# Side-chain changes in a minibinder against a Bacillota protein tyrosine phosphatase

A cysteine, the catalytic residue of this enzyme family, marks the target site on a protein tyrosine phosphatase from Bacillota. The binder is a 65-residue minibinder. All structures and effects on binding described here come from a structure prediction model, and none is a laboratory measurement.

Target sequence: MKTILFICTGNTCRSIMGEALMKELLSKQPHTLGEVTVLSAGVSAASGEPASGQAVEVMNEKGISLGQHRATPISKSLIDEADLVLTMTANHKKVVLEIHPKAKDKVYTLKEYTGTVDSLDISDPFGQPVVIYRRSAEEIEGQLKQLLEKLEDEKNEKK

Starting binder: QFEAYKAFPSIGDLLHFLHNYRIPKERGNEELAEFFLRAQFPEAEDYDEVIRQLERVEEEYLRSQ

Computed backbone of the complex, before any changes:
């Protein structure tokens, strides 16, 4: 496992928070995965758009800067670079597979991959108050902790 | 009920799609705007109707705020 790609709509909220939180988690907690590249993109991203102000605010509360982030549109080449593609919603997964059907064996929703059975989706906070962005970030962070556990378990099973 | 809105799990997802679809339209990049529509609604026959349906939901949401 070398490259994880997080996907949302615009790469200005959920997927950049996912990228930033995963990088923070990998840097602050012991793990045996080696160097993991974490990327993010959007299925409808406008290239170069900064992270939303509410996402910046929520991440700043956690000591994480998004100030240099610029939105990246999804592409077949970016999907090919990734070893694992994790989408925020089932709809995003569908769109990714429309763009690159041959990638089906490495594309999952985040919640599906971690084994969360109640829902497949992390809802988009777009257009809503900052408290909704904060809830989204908390949900993503919880899922990323489970993701790290799963990746460690899979590595240990391979020995 | 508007069928196009069923593609989105939340109002935030719908609003975000419209916002991002409008960026290439405003920049004159029709090809990119069409790509967003085709990727999201590959089976749709009338993209103008898709956009009208989503915009009606957006309007209803904004009025309720």

Each trial mutates the current lead, meaning the best binder so far, and is compared with it. The first lead is the starting design, which the model cannot place on the target with confidence.

## The binder's loops and helix 1

Trial 1 replaces two loop prolines through Pro9Phe and Pro42Asn; neither proline has defined contacts. By the model, the variant is less likely to bind. Its placement stays uncertain, though losing two rigid residues may loosen the loops.

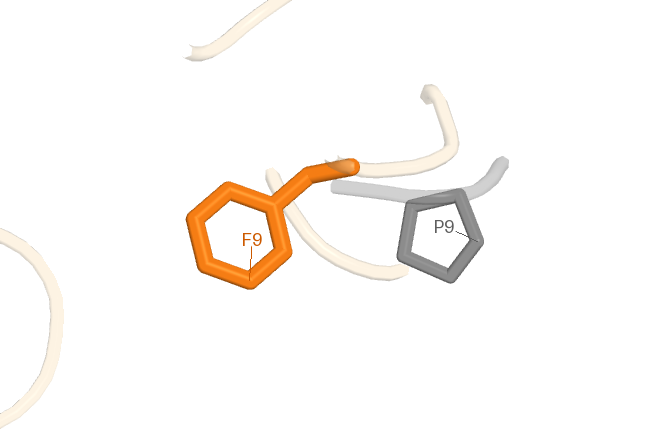
Pro9Phe, with the old binder laid onto the new pose, shows the old side chain in gray and the new in orange; target residues, otherwise blue, are too distant to draw. Here and below, any dashes link polar atoms that lie close in one sampled model; some don't hold up in repeat predictions, and the text doesn't count them.

Trial 2 makes Gly12Asn, adding a polar amide at a helix 1 position with no known partner. Binding becomes less likely in the prediction, and no dependable pose emerges to explain why.

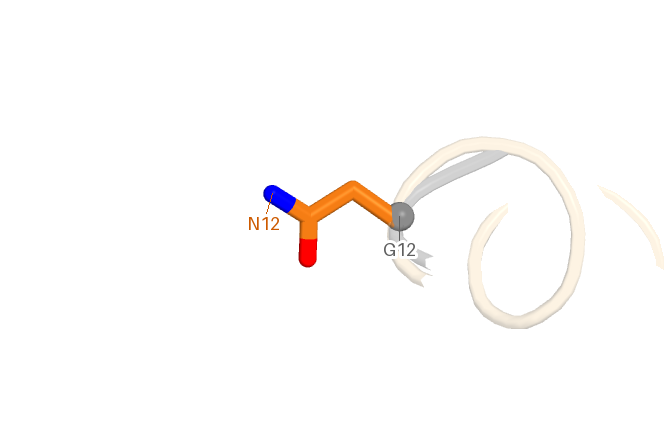
Gly12Asn, with the old binder laid onto the new pose and no target residue in range.

Trial 3 pairs Gly12Asn with the loop mutation Ser10Asp, again at positions without established contacts. The model rates this variant less likely to bind and cannot place it. The added acid does not rescue Gly12Asn.

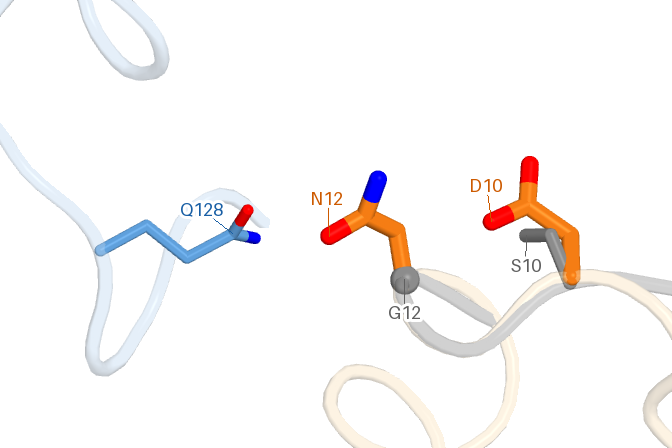
Gly12Asn and Ser10Asp near target Gln128, with the old binder laid onto the new pose.

Trial 4 combines Pro9Arg in the loop with Ile23Asn in helix 1, replacing two nonpolar residues whose partners are unknown. The predicted likelihood of binding falls. Asparagine's weak preference for helices could contribute, but the pose is unresolved and the two effects cannot be separated.

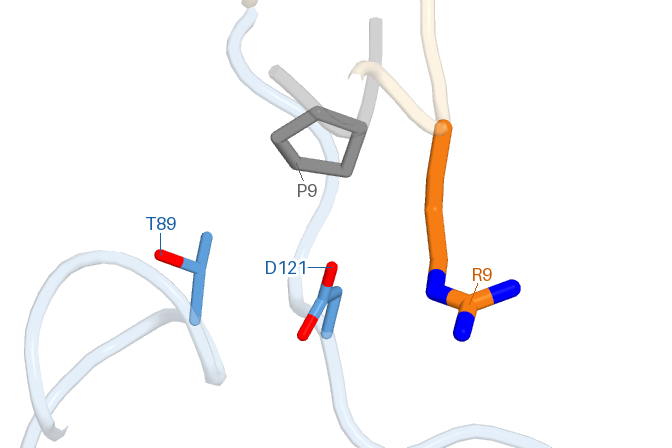
Pro9Arg with target Thr89 and Asp121.

Trial 5 tests Leu15Gln in helix 1, where the leucine has no assignable contacts. This design is less likely to bind, by the model. It too lacks a settled pose, so a benefit from hydrophobic bulk here is only a possibility.

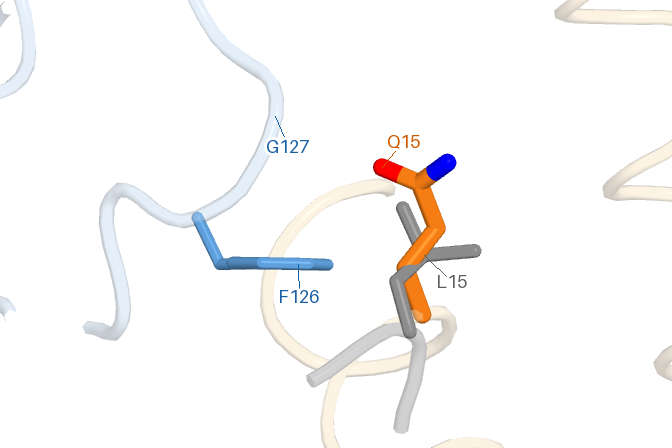
Leu15Gln with target Phe126 and Gly127.

Trial 6 makes two conservative mutations, Phe8Tyr in the loop and Ile23Leu in helix 1, with no prior contacts to go on. The model finds binding about as likely as before. Neither the added hydroxyl nor the shifted branch settles the pose, and both are dropped.

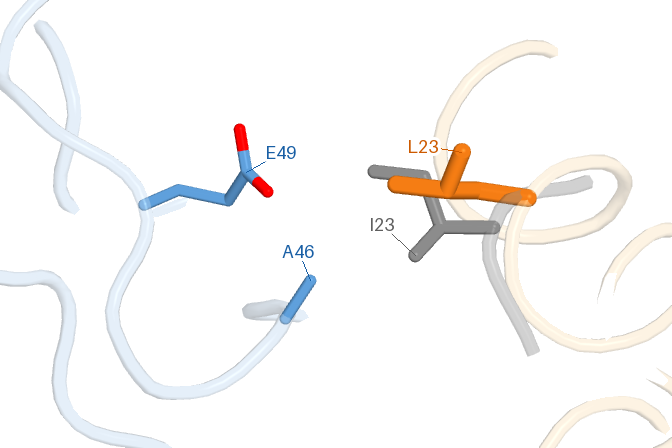
Ile23Leu with target Ala46 and Glu49.

Trial 7, Asp13Glu, lengthens a helix 1 acid of undetermined contacts by one methylene. The modelled chance of binding is essentially unchanged. Extra reach alone does not locate the binder, and the starting design remains the current lead.

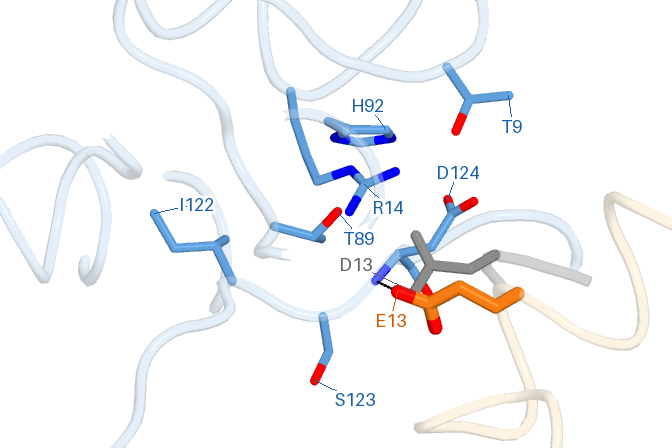
Asp13Glu with target Thr9, Arg14, Thr89, His92, Ile122, Ser123 and Asp124.

Trial 8 applies Gly12Asn and Asp13Glu together, at adjacent helix 1 positions still without defined partners. By the model, the variant is far more likely to bind, and it becomes the current lead.

The binder now has a confident placement. Its Asn12 hydrogen-bonds to the backbone of target Asp124 and Phe126. Its Glu13 hydrogen-bonds to target Thr9 and forms a salt bridge with target Arg14, while lying against the like-charged target Asp124. Alone, Gly12Asn is unfavorable and Asp13Glu neutral, so the gain belongs to the pair. Plausibly, the longer acid reaches the arginine while the amide holds the neighboring loop, and only both anchors together fix the helix.

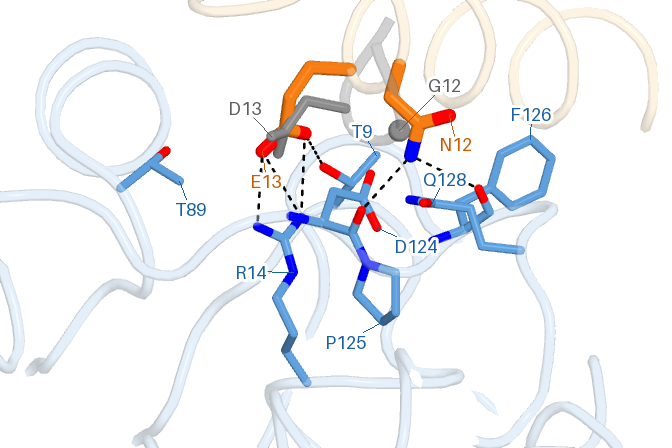
Asp13Glu and Gly12Asn with target Thr9, Arg14, Thr89, Asp124, Pro125, Phe126 and Gln128.

## Charged positions on helix 1

Trial 9 reverses a charge with Glu26Lys, at a glutamate that makes no persistent target contact. Predicted binding becomes far less likely, and the pose is no longer reliable. Direct contacts do not explain this; altered charge interactions within the binder are one possibility.

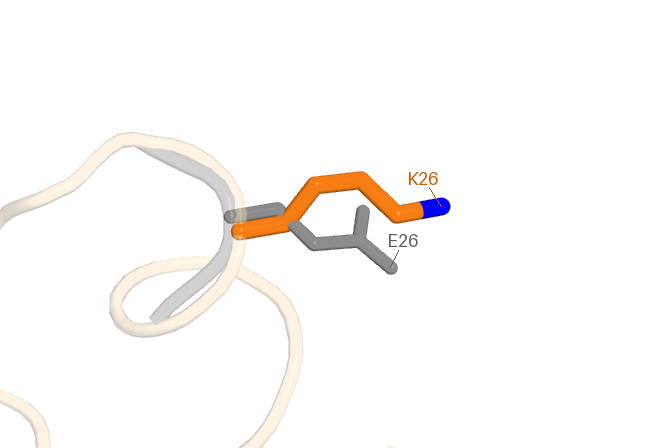
Glu26Lys, laid onto the earlier design's pose, with no target residue near enough to draw.

Trial 10 makes Glu13Lys at the acid that engages target Thr9 and Arg14 beside Asp124. The model judges the variant far less likely to bind and loses confidence in its placement. Lysine would relieve repulsion from target Asp124, but it would also face Arg14 with a positive charge, suggesting that the salt bridge matters more.

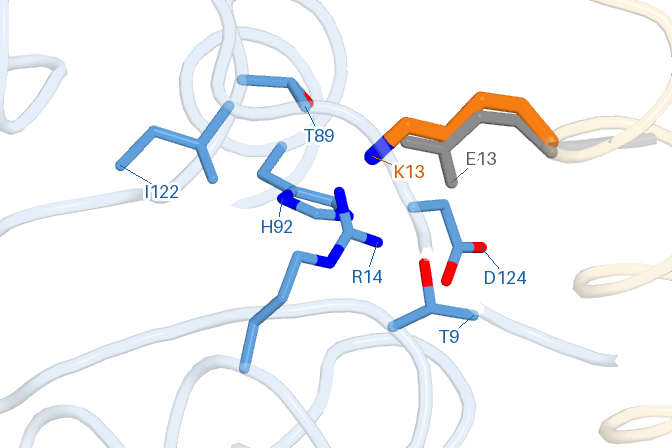
Glu13Lys, laid onto the earlier pose, with target Thr9, Arg14, Thr89, His92, Ile122 and Asp124.

## Contacts around target Asn91 and Ile99

Trial 11 introduces Ala39Met in helix 2, where the alanine rests against target Ile99. Binding is far less likely, by the model. No clear pose survives, possibly because this close approach leaves room for little more than a methyl group.

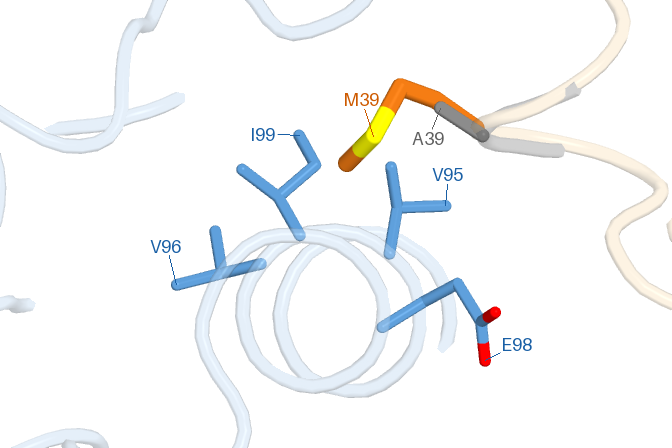
Ala39Met, laid onto the earlier pose, with target Val95, Val96, Glu98 and Ile99.

Trial 12 joins Phe8Ile with Phe35Trp. The loop phenylalanine grazes target Asn91, and the helix 2 phenylalanine lies against target Ile99. The computed likelihood of binding drops sharply, and the placement becomes uncertain. The indole may be too bulky, or the loop may need its aromatic ring; neither mutation is tested alone.

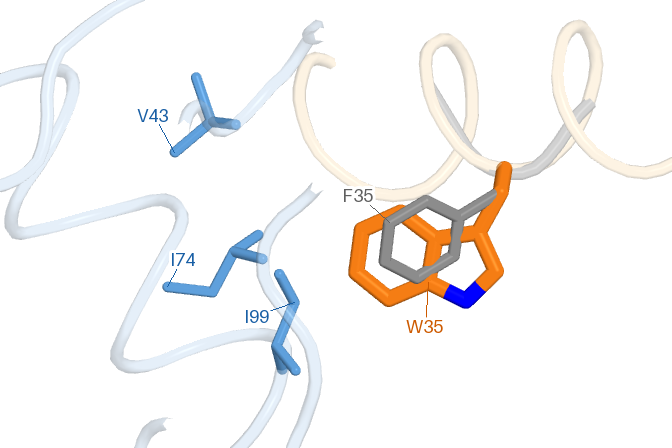
Phe35Trp, laid onto the earlier pose, with target Val43, Ile74 and Ile99.

Trial 13, Ala7Leu, enlarges a loop residue that only brushes target Asn91. The model considers this variant far less likely to bind and cannot position it reliably. So slight a contact hardly explains the loss, although leucine might disturb the loop's shape.

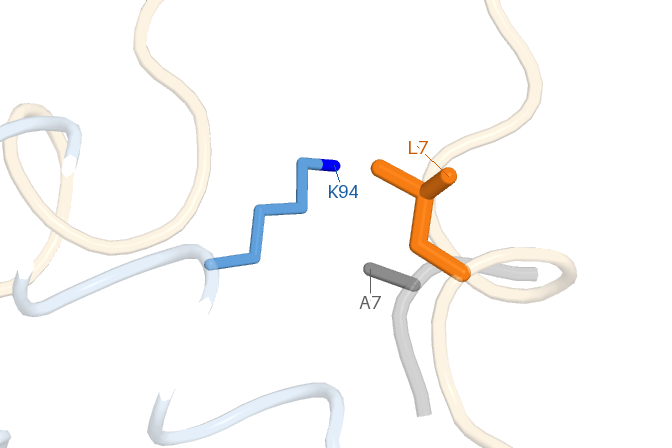
Ala7Leu, laid onto the earlier pose, with target Lys94.

## The target loop from Asp121 to Phe126

Trial 14 makes His16Tyr in helix 1. The histidine nestles among target Thr9, Asp124 and Phe126 and hydrogen-bonds to Asp124. In the prediction, the variant is far less likely to bind, with no trustworthy pose. The longer phenol probably cannot fit this niche while preserving the hydrogen bond.

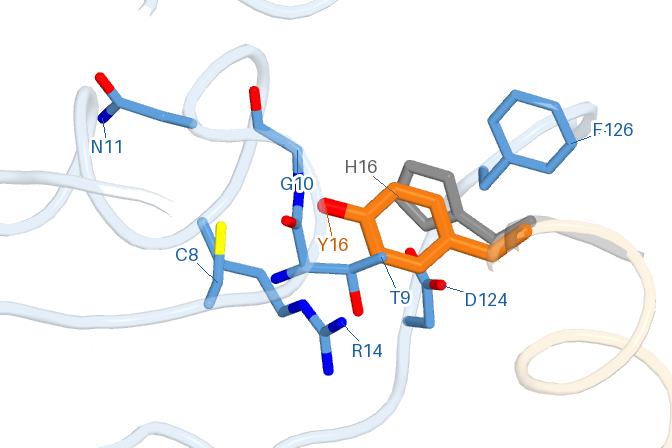
His16Tyr, laid onto the earlier pose, with target Cys8, Thr9, Gly10, Asn11, Arg14, Asp124 and Phe126.

Trial 15 tests Pro9Met, at a proline in light contact with target Asn91 and Asp121. Binding is much less likely according to the model, and the defined pose is lost. Every variant replacing this proline fares worse, consistent with a role in shaping the loop, although only this trial isolates the position.

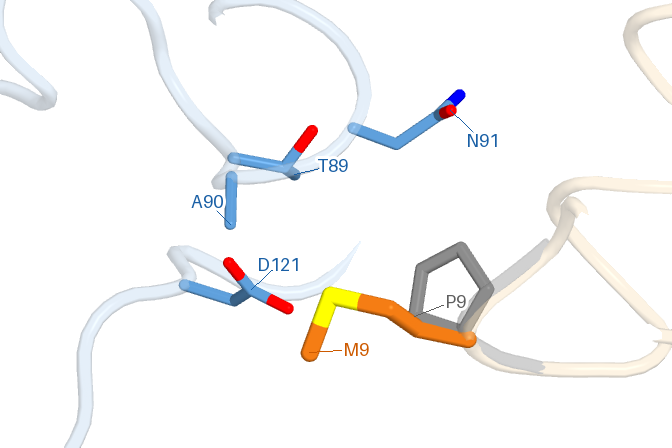
Pro9Met, laid onto the earlier pose, with target Thr89, Ala90, Asn91 and Asp121.

## The target's Ser44 loop and the interface rim

Trial 16 introduces Phe36Met in helix 2, where the ring sits against target Ser44 and Ala45. By the model, the variant is more likely to bind, and it becomes the current lead. Methionine keeps both contacts, and others appear nearby: binder Phe17 meets target Ser44, binder Leu32 meets target Pro73, and binder Phe35 meets target Ile74. A slimmer, flexible side chain may let both helices settle more closely onto the surface.

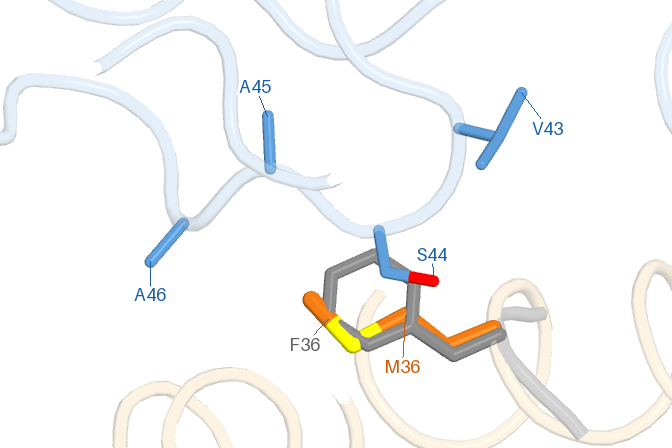
Phe36Met with target Val43, Ser44, Ala45 and Ala46.

Trial 17 combines Phe2Ile and Leu15Ile. The loop phenylalanine has no lasting target contact, while the helix 1 leucine skims target Phe126. The predicted chance of binding declines. Contacts at both positions are unchanged and offer no explanation. Beta-branched isoleucine may suit the helix less well, but either mutation could be responsible.

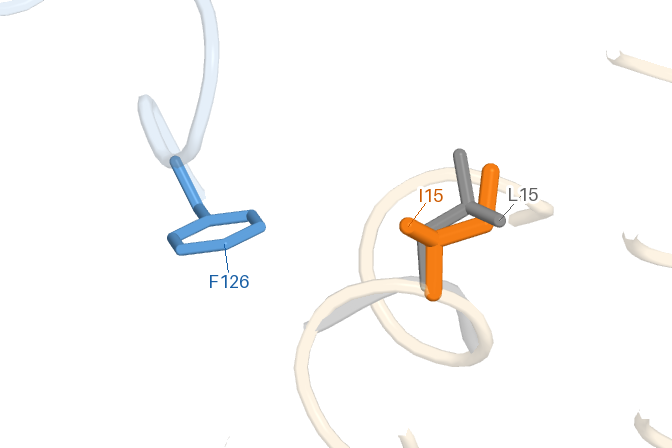
Leu15Ile with target Phe126.

## The complete interface

The best design overall comes from trial 16 and carries Gly12Asn, Asp13Glu and Phe36Met. The model places it confidently and finds it far more likely to bind than the starting design.

Final binder: QFEAYKAFPSINELLHFLHNYRIPKERGNEELAEFMLRAQFPEAEDYDEVIRQLERVEEEYLRSQ

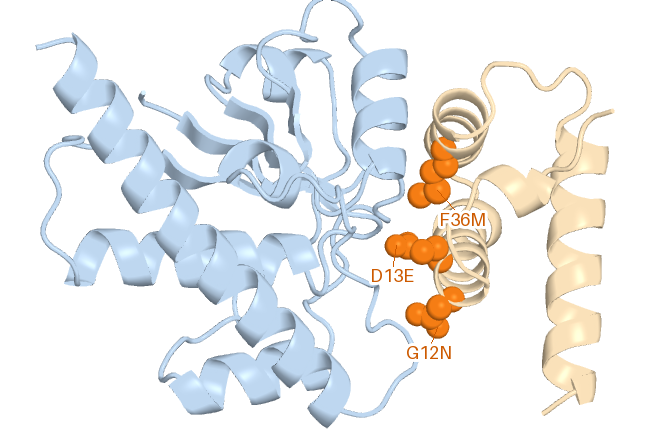
The final complex, with the target pale blue, the binder pale orange and side chains that differ from the start as orange spheres.

The predictions favor a polar anchor on binder helix 1. It combines an amide at position 12 for the backbone of target Asp124, a glutamate at 13 for target Thr9 and Arg14, and a histidine at 16 for target Thr9, Asp124 and Phe126. On helix 2 they favor hydrophobic residues of fitting size: flexible Met36 against target Ser44 and Ala45, small Ala39 against target Ile99, and probably Phe35 against target Ile74 and Ile99.

Other modelled contacts are untested by mutation. These include hydrogen bonds from binder Asn20 and Gln40 to the target's Ser44 backbone and Asn91, respectively, and a salt bridge from binder Arg27 to target Glu49.

In the binder, the predictions argue against lysine at 13 or 26, bulkier residues at 7, 16 or 39, and replacement of Pro9. They favor introducing Asn12 and Glu13 together, since neither helps alone.